# Reading an ATPase domain's surface through changes to a minibinder

The surface covered by this binder is made of helices and is rich in acidic side chains, with patches of leucine, isoleucine, valine and alanine between them. It belongs to a histidine kinase/HSP90-like ATPase domain-containing protein from Bacillota.

Target sequence: MDELLSLRVALSPDVMTTVRLATGGLCSLVSLSYDDGEDCKVCVTESLLLLLRGGYASARVAFADGDELSVSVEGDGERGQGAGCEEDEIALALINALARGVVMERRDGAIAKITFTFGKQA

Starting minibinder, 87 residues: MSEEEFAEAERLLEEAISLFHKVLKGEVDDASEERFRRVLAELYPIAEKLSPSYAEHVRNIAEESEGADEESMIELYRVIMRMLFSQ

Folding the sequences together gives this model.
């Protein structure tokens, strides 16, 4: 499994748009179906928003190629003040429904990293 | 998508979020079911103008769901997010 791209990004709307575009490009590069590519963009976006709501100002997004496309989204730096909210439940339900192999890592009781995979076209 | 259609899709997303919370809490009632059907009906013409694929997705949710449940809310959220992110 080889890393394709690793980004360290500020969690701001403009930067999230850039990450979404990069995700789309990588999904096309590794031959995900159109629907899986769109779902991957949703999962990455929701993961970034979840970290933002949890108090992170920046995140690290990494894509690795293997039997499946592997994606990790991890809070970067120290976590500030953040409160869980009802939107977190929806985000997690969505990620679990759309992606495979979803793993969440917690630090000090807060979600700090979300990883998931998407299958390639046969 | 026009500014008016974008704003309407955002409003429908807010309604979908509210319904999704009720579904996750097990608090769905007849009013929630009526609102679920209304959201789908209001979303369809926007989806149709954007793409046959989105219109088909909305139609499938309406025809295949037995009501506002977790599976149908995931699909509703999914299609609205796709419509908004394609902009």
């Amino acid at each position: 499994m080889d890393e394709l791209l690793s980004l360290r990004v500020a969690l701001s709307p403009d930067v999230m748009t850039t990450v979404r575009l990069a995700t789309g490009g990588l999904c096309s590069l590794v031959s995900l179906s159109y629907d899986d590519g769109e779902d991957c963009k949703v999962c990455v976006t929701e993961s970034l928003l979840l970290l933002l709501r949890g108090g992170y100002a920046s995140a690290r997004v990494a894509f690795a190629d293997g039997d499946e496309l592997s994606v990790s989204v991890e809070g970067d730096g120290e976590r500030g003040q953040g409160a869980g909210c009802e939107e977190d439940e929806i985000a997690l339900a969505l990620i679990n429904a759309l992606a495979r192999g979803v793993v969440m890592e917690r630090r000090d009781g807060a979600i700090a990293k979300i990883t998931f995979t998407f299958g390639k076209q046969a | 998508m026009s500014e008016e259609e974008f704003a309407e899709a955002e409003r429908l997303l807010e309604e979908a979020i509210s319904l999704f919370h009720k579904v996750l809490k097990g608090e769905v009632d007849d009013a929630s079911e009526e609102r679920f059907r209304r959201v789908l009906a209001e979303l369809y013409p926007i989806a149709e103008k954007l793409s046959p694929s989105y219109a088909e997705h909305v139609r499938n949710i309406a025809e295949e769901s037995e009501g506002a449940d977790e599976e149908s809310m995931i699909e509703l959220y999914r299609v609205i997010m796709r419509m908004l992110f394609s902009q």

The binder began with helix 1 against the target's E86, E89 and I90, and helix 4 reaching from the target's A97 and L98 across D35 and D39 to R20. Each variant was built on the best design so far, called the parent sequence. All structures and binding outcomes here were computed, and none has been measured.

## Variant 1: R78K

The binder's R78, on helix 4, formed a salt bridge with the target's D39 and lay against its L98. Relative to the parent sequence, R78K weakened the predicted association. The variant had no reliable docked position. Lysine keeps the charge, so arginine's longer reach or broader charged tip may have mattered.

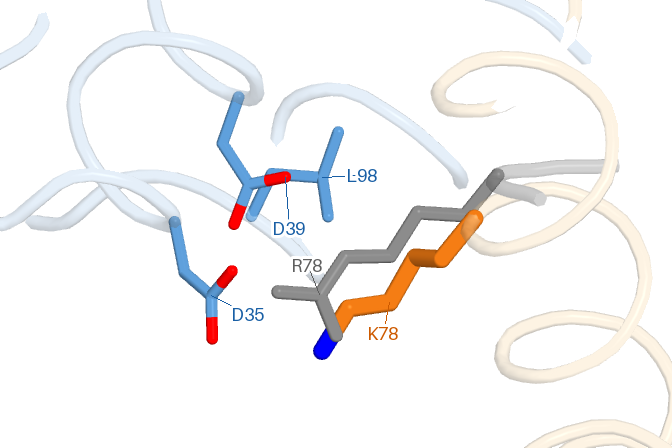
R78K near target D35, D39 and L98, with the old side chain in gray, the new one in orange and target residues in blue. In every panel, a dashed line is a polar contact in that particular model; the text goes by what most predictions agree on, which may be fewer bonds.

## Variant 2: E70A, I74L, Y77M

Along binder helix 4, E70 grazed the target's A93 and I74 rested on its A97. Y77 hydrogen-bonded to target E46 and also pressed against I90 and L94. Predicted affinity was compromised, and the complex could not be modelled with confidence. Methionine lacks tyrosine's ring and hydroxyl, a plausible cost, though the other changes may have contributed.

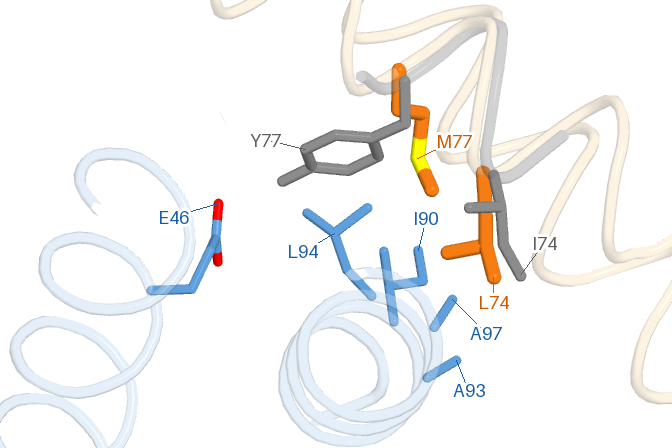
Y77M and I74L overlaid on the parent pose, near target E46, I90, A93, L94 and A97.

## Variant 3: F20Y, K25E, R82L

On binder helix 1, F20 leaned on target I90 and K25 brushed target E86. On helix 4, R82 formed salt bridges with target D35 and D39, hydrogen-bonded to the D35 backbone and touched E38. This set lowered the expected affinity and left the binding position uncertain. Removing positive charges and adding a negative one probably suited the acidic surface poorly.

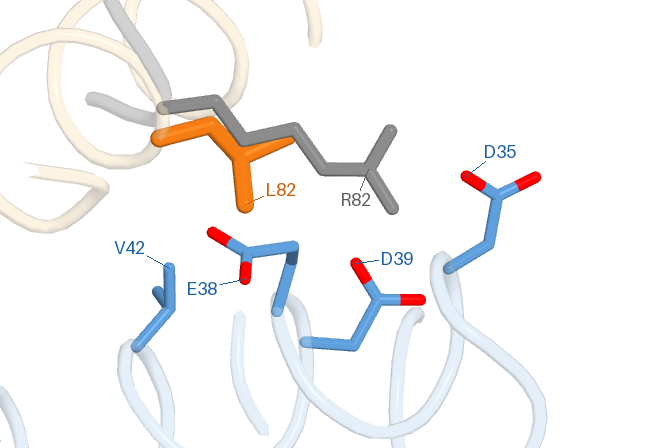
R82L near target D35, E38, D39 and V42.

## Variant 4: M81P

The binder's M81, within helix 4, made only glancing contact with target V42 and E46. According to the prediction, M81P made the binder worse at holding the target. No dependable pose emerged. Proline cannot donate a backbone hydrogen bond, so it may have distorted the helix carrying much of the interface.

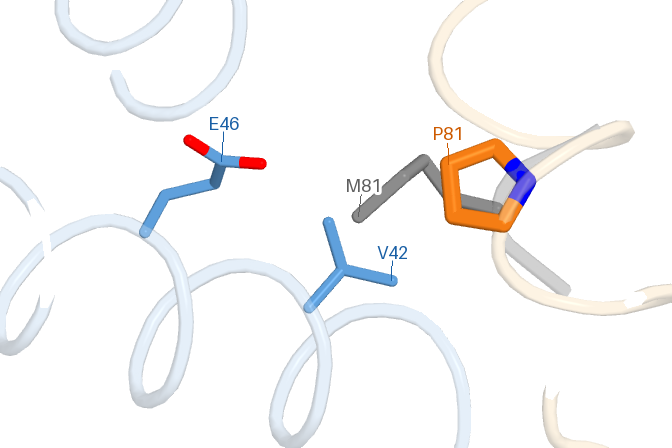
M81P overlaid on the parent pose, near target V42 and E46.

## Variant 5: L24I, R78F, F85Y

The binder's L24 sat against target E89, R78 paired with target D39, and F85, at the end of helix 4, covered target R20, V42 and T45. With these changes, computed affinity worsened and the binder's placement was unresolved. Phenylalanine cannot replace R78's salt bridge, but that explanation could not be separated from the other changes.

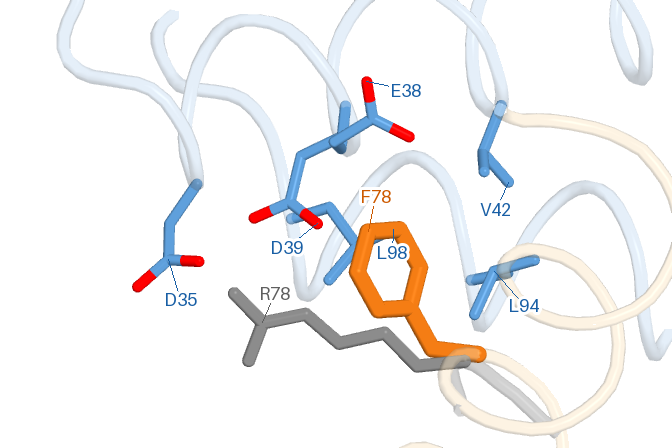
R78F overlaid on the parent pose, near target D35, D39, L94 and L98.

## Variant 6: Y77L, R78N, R82N

These changes fell on helix 4, where the binder's Y77 met target E46, I90 and L94, and its arginines engaged target D35 and D39. Together they weakened predicted binding, with no trustworthy model of the complex. Short, neutral asparagines cannot form salt bridges, and leucine offers no hydroxyl, so the helix probably lost much of its polar grip.

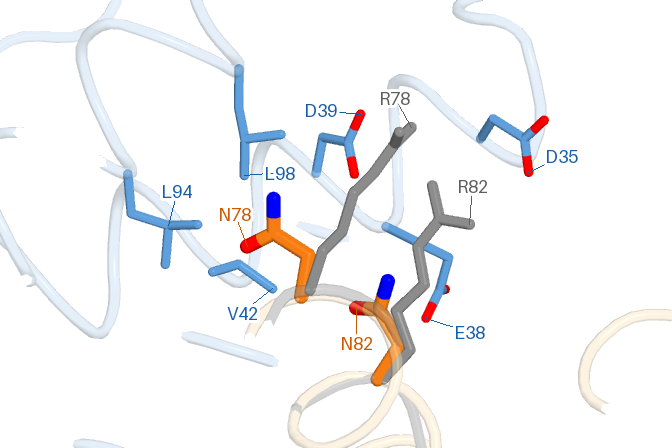
R82N and R78N overlaid on the parent pose, near target D35, E38, D39 and V42.

## Variant 7: F20V, H21Q, L24Y

On binder helix 1, F20 touched target I90, H21 touched E86 and I90, and L24 touched E89. The modelled association was weaker than that of the parent sequence, and the pose was again uncertain. Shrinking one side chain while enlarging a neighbor may have spoiled the fit around target I90. The starting design remained the parent sequence.

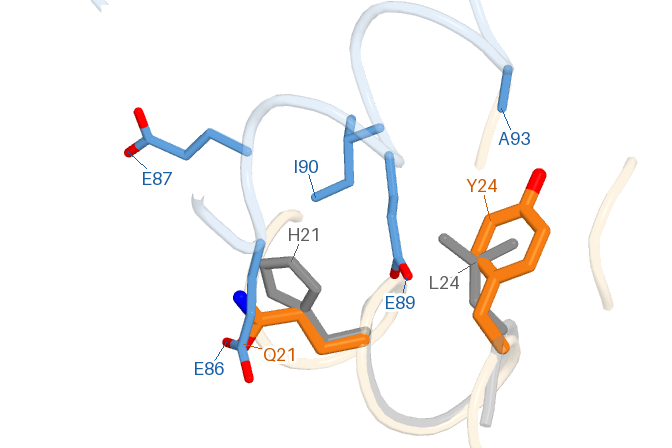
H21Q and L24Y overlaid on the parent pose, near target E86, E89 and I90.

## Variant 8: A9L

The binder's A9, early in helix 1, had no lasting contact with the target. Predicted affinity improved with A9L, which was carried forward. Leucine also stayed clear of the target, although the binder's F85 gained contact with target K41. Better packing within the binder is possible, but the contacts did not explain the gain.

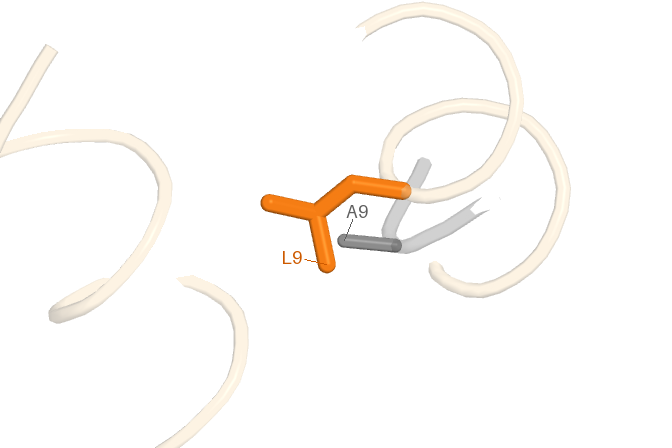
A9L, with no target residue close enough to be drawn.

## Variant 9: I17K

In the new parent sequence, I17 on helix 1 only skimmed target I90. I17K raised the expected affinity and was kept. The lysine formed a salt bridge with target E87, and binder F20 reached target A93. Some contacts faded, including the salt bridge from binder K25 to target E86. Trading a marginal hydrophobic contact for a charge pair likely outweighed those losses.

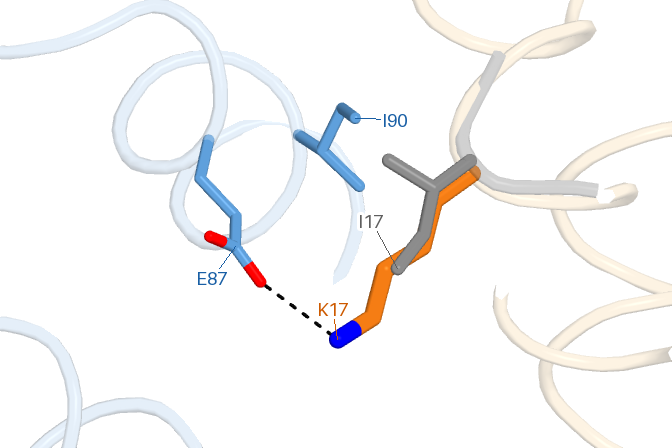
I17K near target E87 and I90.

## Variant 10: F20W, E70I, R82F

The binder's F20 lay on target I90 and A93, E70 was at the fringe of A93, and R82 paired with target D35 and D39. The prediction made this variant far worse at holding the target, with no credible pose. Phenylalanine would put an uncharged ring among acids, and tryptophan might crowd helix 1, but neither effect was isolated.

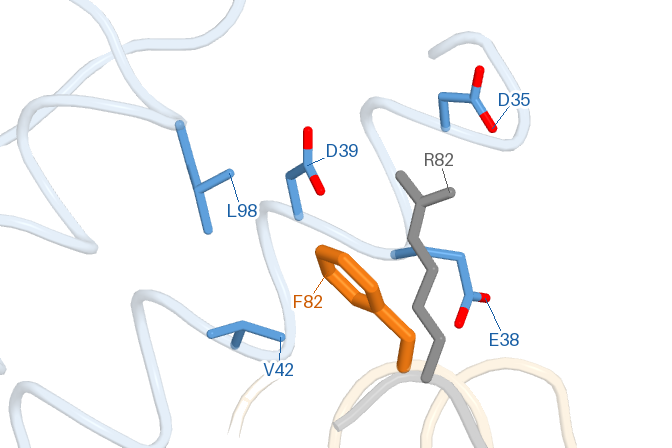
R82F near target D35, E38, D39 and V42.

## Variant 11: F85D

The ring of binder F85 spread over target R20, K41, V42 and T45. With F85D, computed affinity worsened sharply. Aspartate formed a salt bridge with target R20, but lost the rest of the patch and sat near the like charge of target E38. The new charge pair apparently could not repay the lost packing.

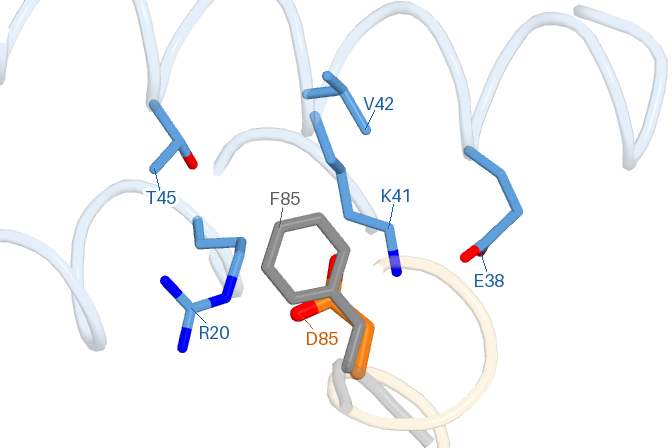
F85D near target R20, E38, K41, V42 and T45.

## Variant 12: H21I, S53R, D69N

The binder's H21 lay against target E86 and hydrogen-bonded to it. Neither S53 on helix 3 nor D69 in a loop had a persistent target contact. The combination improved predicted binding and became the parent sequence.

Binder I21 nestled against target E86 and I90, R53 reached target Y34, and N69 stayed off the interface. Binder K25 also regained its salt bridge with target E86. Broader packing and a more positive charge could both have helped, though no single change could be credited.

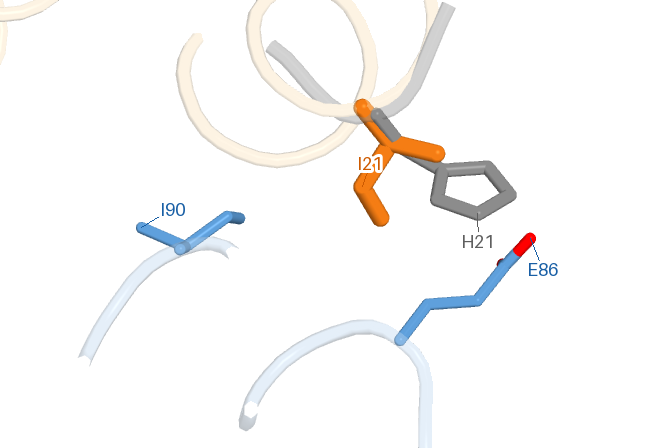
H21I near target E86 and I90.

## Variant 13: F85D

In the updated parent sequence, F85 still covered target R20, K41, V42 and T45, with a backbone hydrogen bond to R20. F85D greatly weakened the predicted association here too. Aspartate again paired with target R20 and left the rest uncovered, while binder F20 and I74 lost touch with target L94. The repeat suggested that the ring's broad contact mattered in both backgrounds.

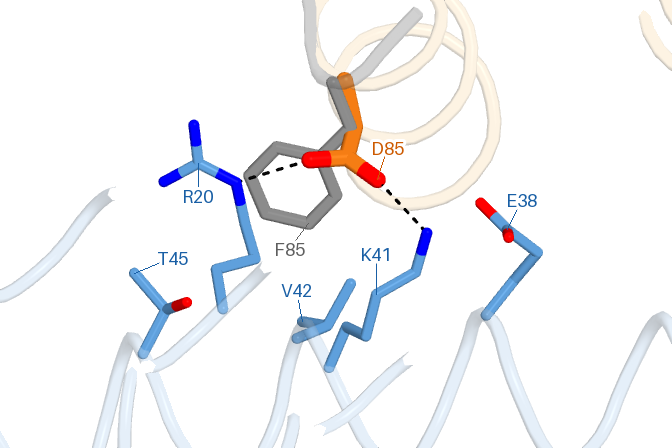
F85D near target R20, K41, V42 and T45.

## Variant 14: L24M, I46V, M81K

The binder's L24 rested on target E89 and I90, and its I46, on helix 2, was off the interface. M81 lightly touched target V42, T45 and E46. Predicted affinity improved, and all three changes were carried forward.

Binder M24 kept leucine's partners and V46 made no steady contact. K81 lay along target V42 and formed a salt bridge with target E46. Binder Y54 gained a hydrogen bond to target E38, while F20 lost target A93 and L94. Lysine's nonpolar stem and charged tip offer an attractive explanation, although M81K was never tested alone.

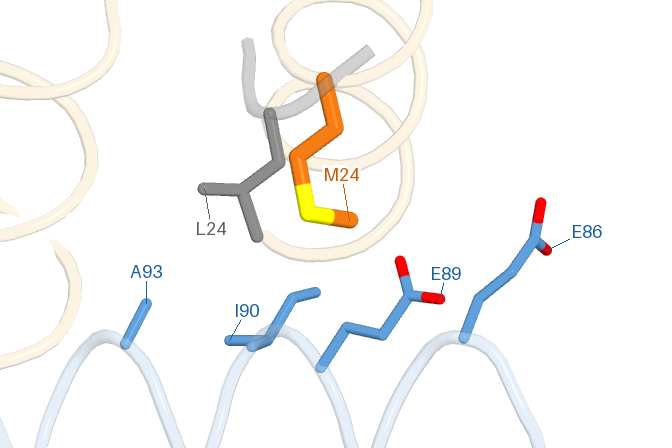
L24M near target E86, E89, I90 and A93.

## Variant 15: I21F, Y54E, S86G

The binder's I21 touched target E86, Y54 on helix 3 lay against target E38 and hydrogen-bonded to it, and the loop residue S86 grazed target E38 and K41. These changes cut the expected affinity substantially. Binder F21 spread over target E86, E87 and I90, and G86 remained peripheral, but E54 lost contact with the target. Placing an acid near target E38 may have replaced attraction with repulsion.

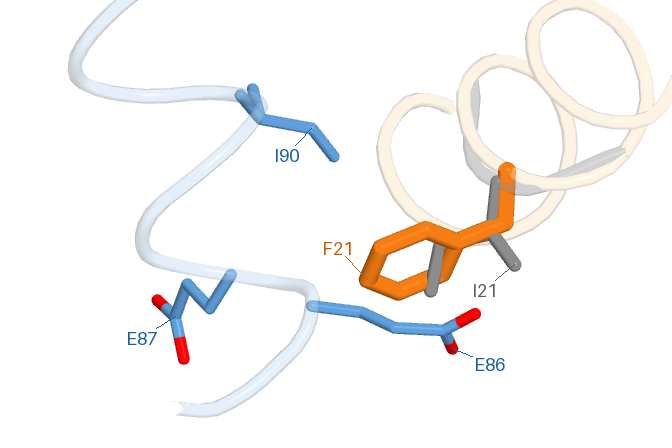
I21F near target E86, E87 and I90.

## Variant 16: E34R, I74V, F85D

The binder's E34, on helix 2, had no regular target partner. I74 sat on target A97, and F85 on target R20, V42 and T45. This variant was predicted to be much worse at holding the target. Binder R34 found no partner, the smaller V74 only brushed target L94 and A97, and D85 engaged just target R20. Given its earlier results alone, F85D was the likeliest cause.

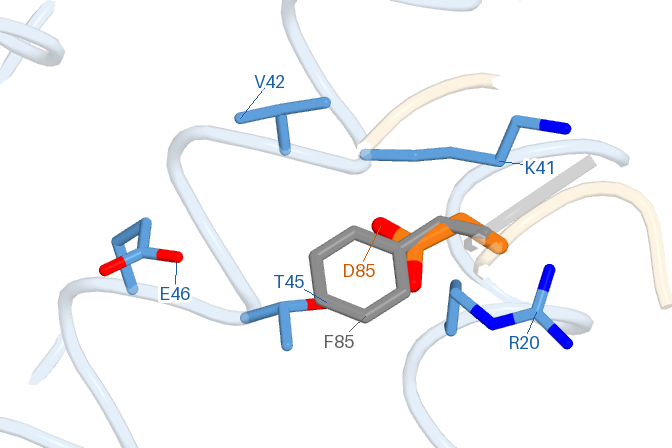
F85D near target R20, V42 and T45.

## Variant 17: R53I, R82K, F85E

By now the binder's R53 both touched target Y34 and formed a salt bridge with D35. R82 paired with target D35 and D39, and F85 covered its usual patch. Computed affinity worsened greatly. Binder I53 lost contact and K82 paired only with target D39, leaving D35 without either arginine. Binder E85 touched target R20 and hydrogen-bonded to T45 and the V42 backbone, but probably could not compensate for the missing ring and charge pairs.

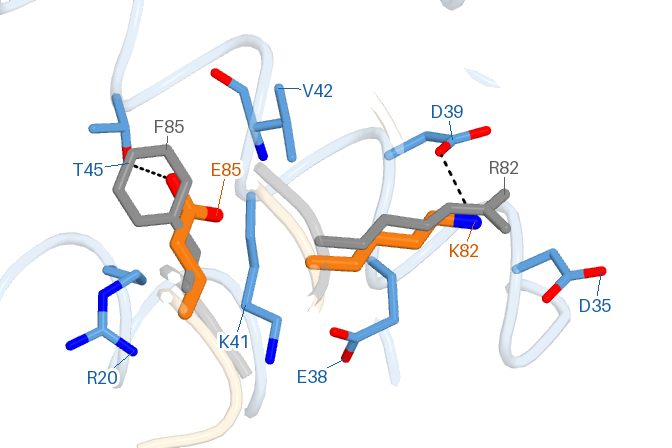
F85E and R82K near target R20, D35, D39, V42 and T45.

## Variant 18: I21Y, R53Y, Y54D

The binder's I21 met target E86, R53 engaged target Y34 and D35, and Y54 held target E38. The changes weakened predicted binding by a wide margin. Binder Y21 covered target E86, E87 and I90 and hydrogen-bonded to the E87 backbone. Y53 kept target Y34 but exchanged the D35 salt bridge for a hydrogen bond, and D54 lost contact. As in variant 15, an aromatic at 21 accompanied an acid at 54, so the acid was a likely but unproven cause.

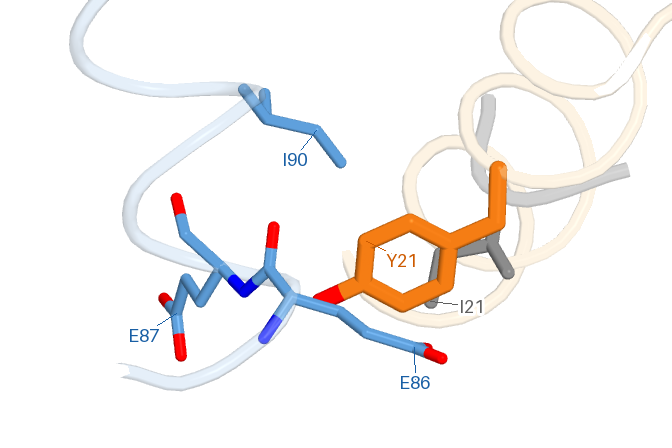
I21Y near target E86, E87 and I90.

## What this target wants from a binder

The best design was variant 14, carrying A9L, I17K, H21I, L24M, I46V, S53R, D69N and M81K. It was predicted to bind far better than the starting design, with a confidently modelled interface.

Final sequence: MSEEEFAELERLLEEAKSLFIKVMKGEVDDASEERFRRVLAELYPVAEKLSPRYAEHVRNIAEESEGANEESMIELYRVIKRMLFSQ

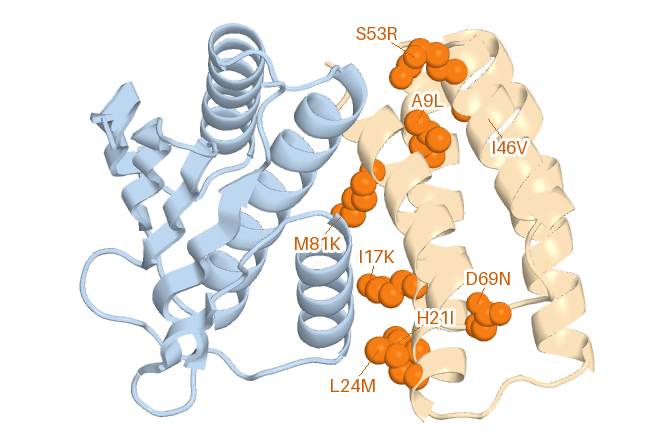
The final complex, with the target in pale blue, the binder in pale orange and side chains that differ from the start as orange spheres.

The predictions favor long, positive side chains facing the target's acids. Binder K17 and K25 paired with target E87 and E86, and binder K81 with target E46. Binder R53, R78 and R82 served target D35 and D39. At position 78, even lysine was a poorer choice than arginine.

Between those charges, the predictions favor nonpolar cover. Binder F20, I21 and M24 lined the target's E86 to I90 stretch, while binder I74 met target A97 and Y77 covered target I90 and L94. The binder's Y54 supplied a ring and hydroxyl for target E38. The clearest preference was for binder F85, over aspartate, on target R20, V42 and T45. Many of the other preferences rest on grouped changes and are less certain.

The predictions argue against acids at binder position 85 and probably 54, proline within helix 4, and stripping the arginines that face target D35 and D39. They favor adding a salt bridge where the old side chain made little contact, while preserving the rings that already cover the surface.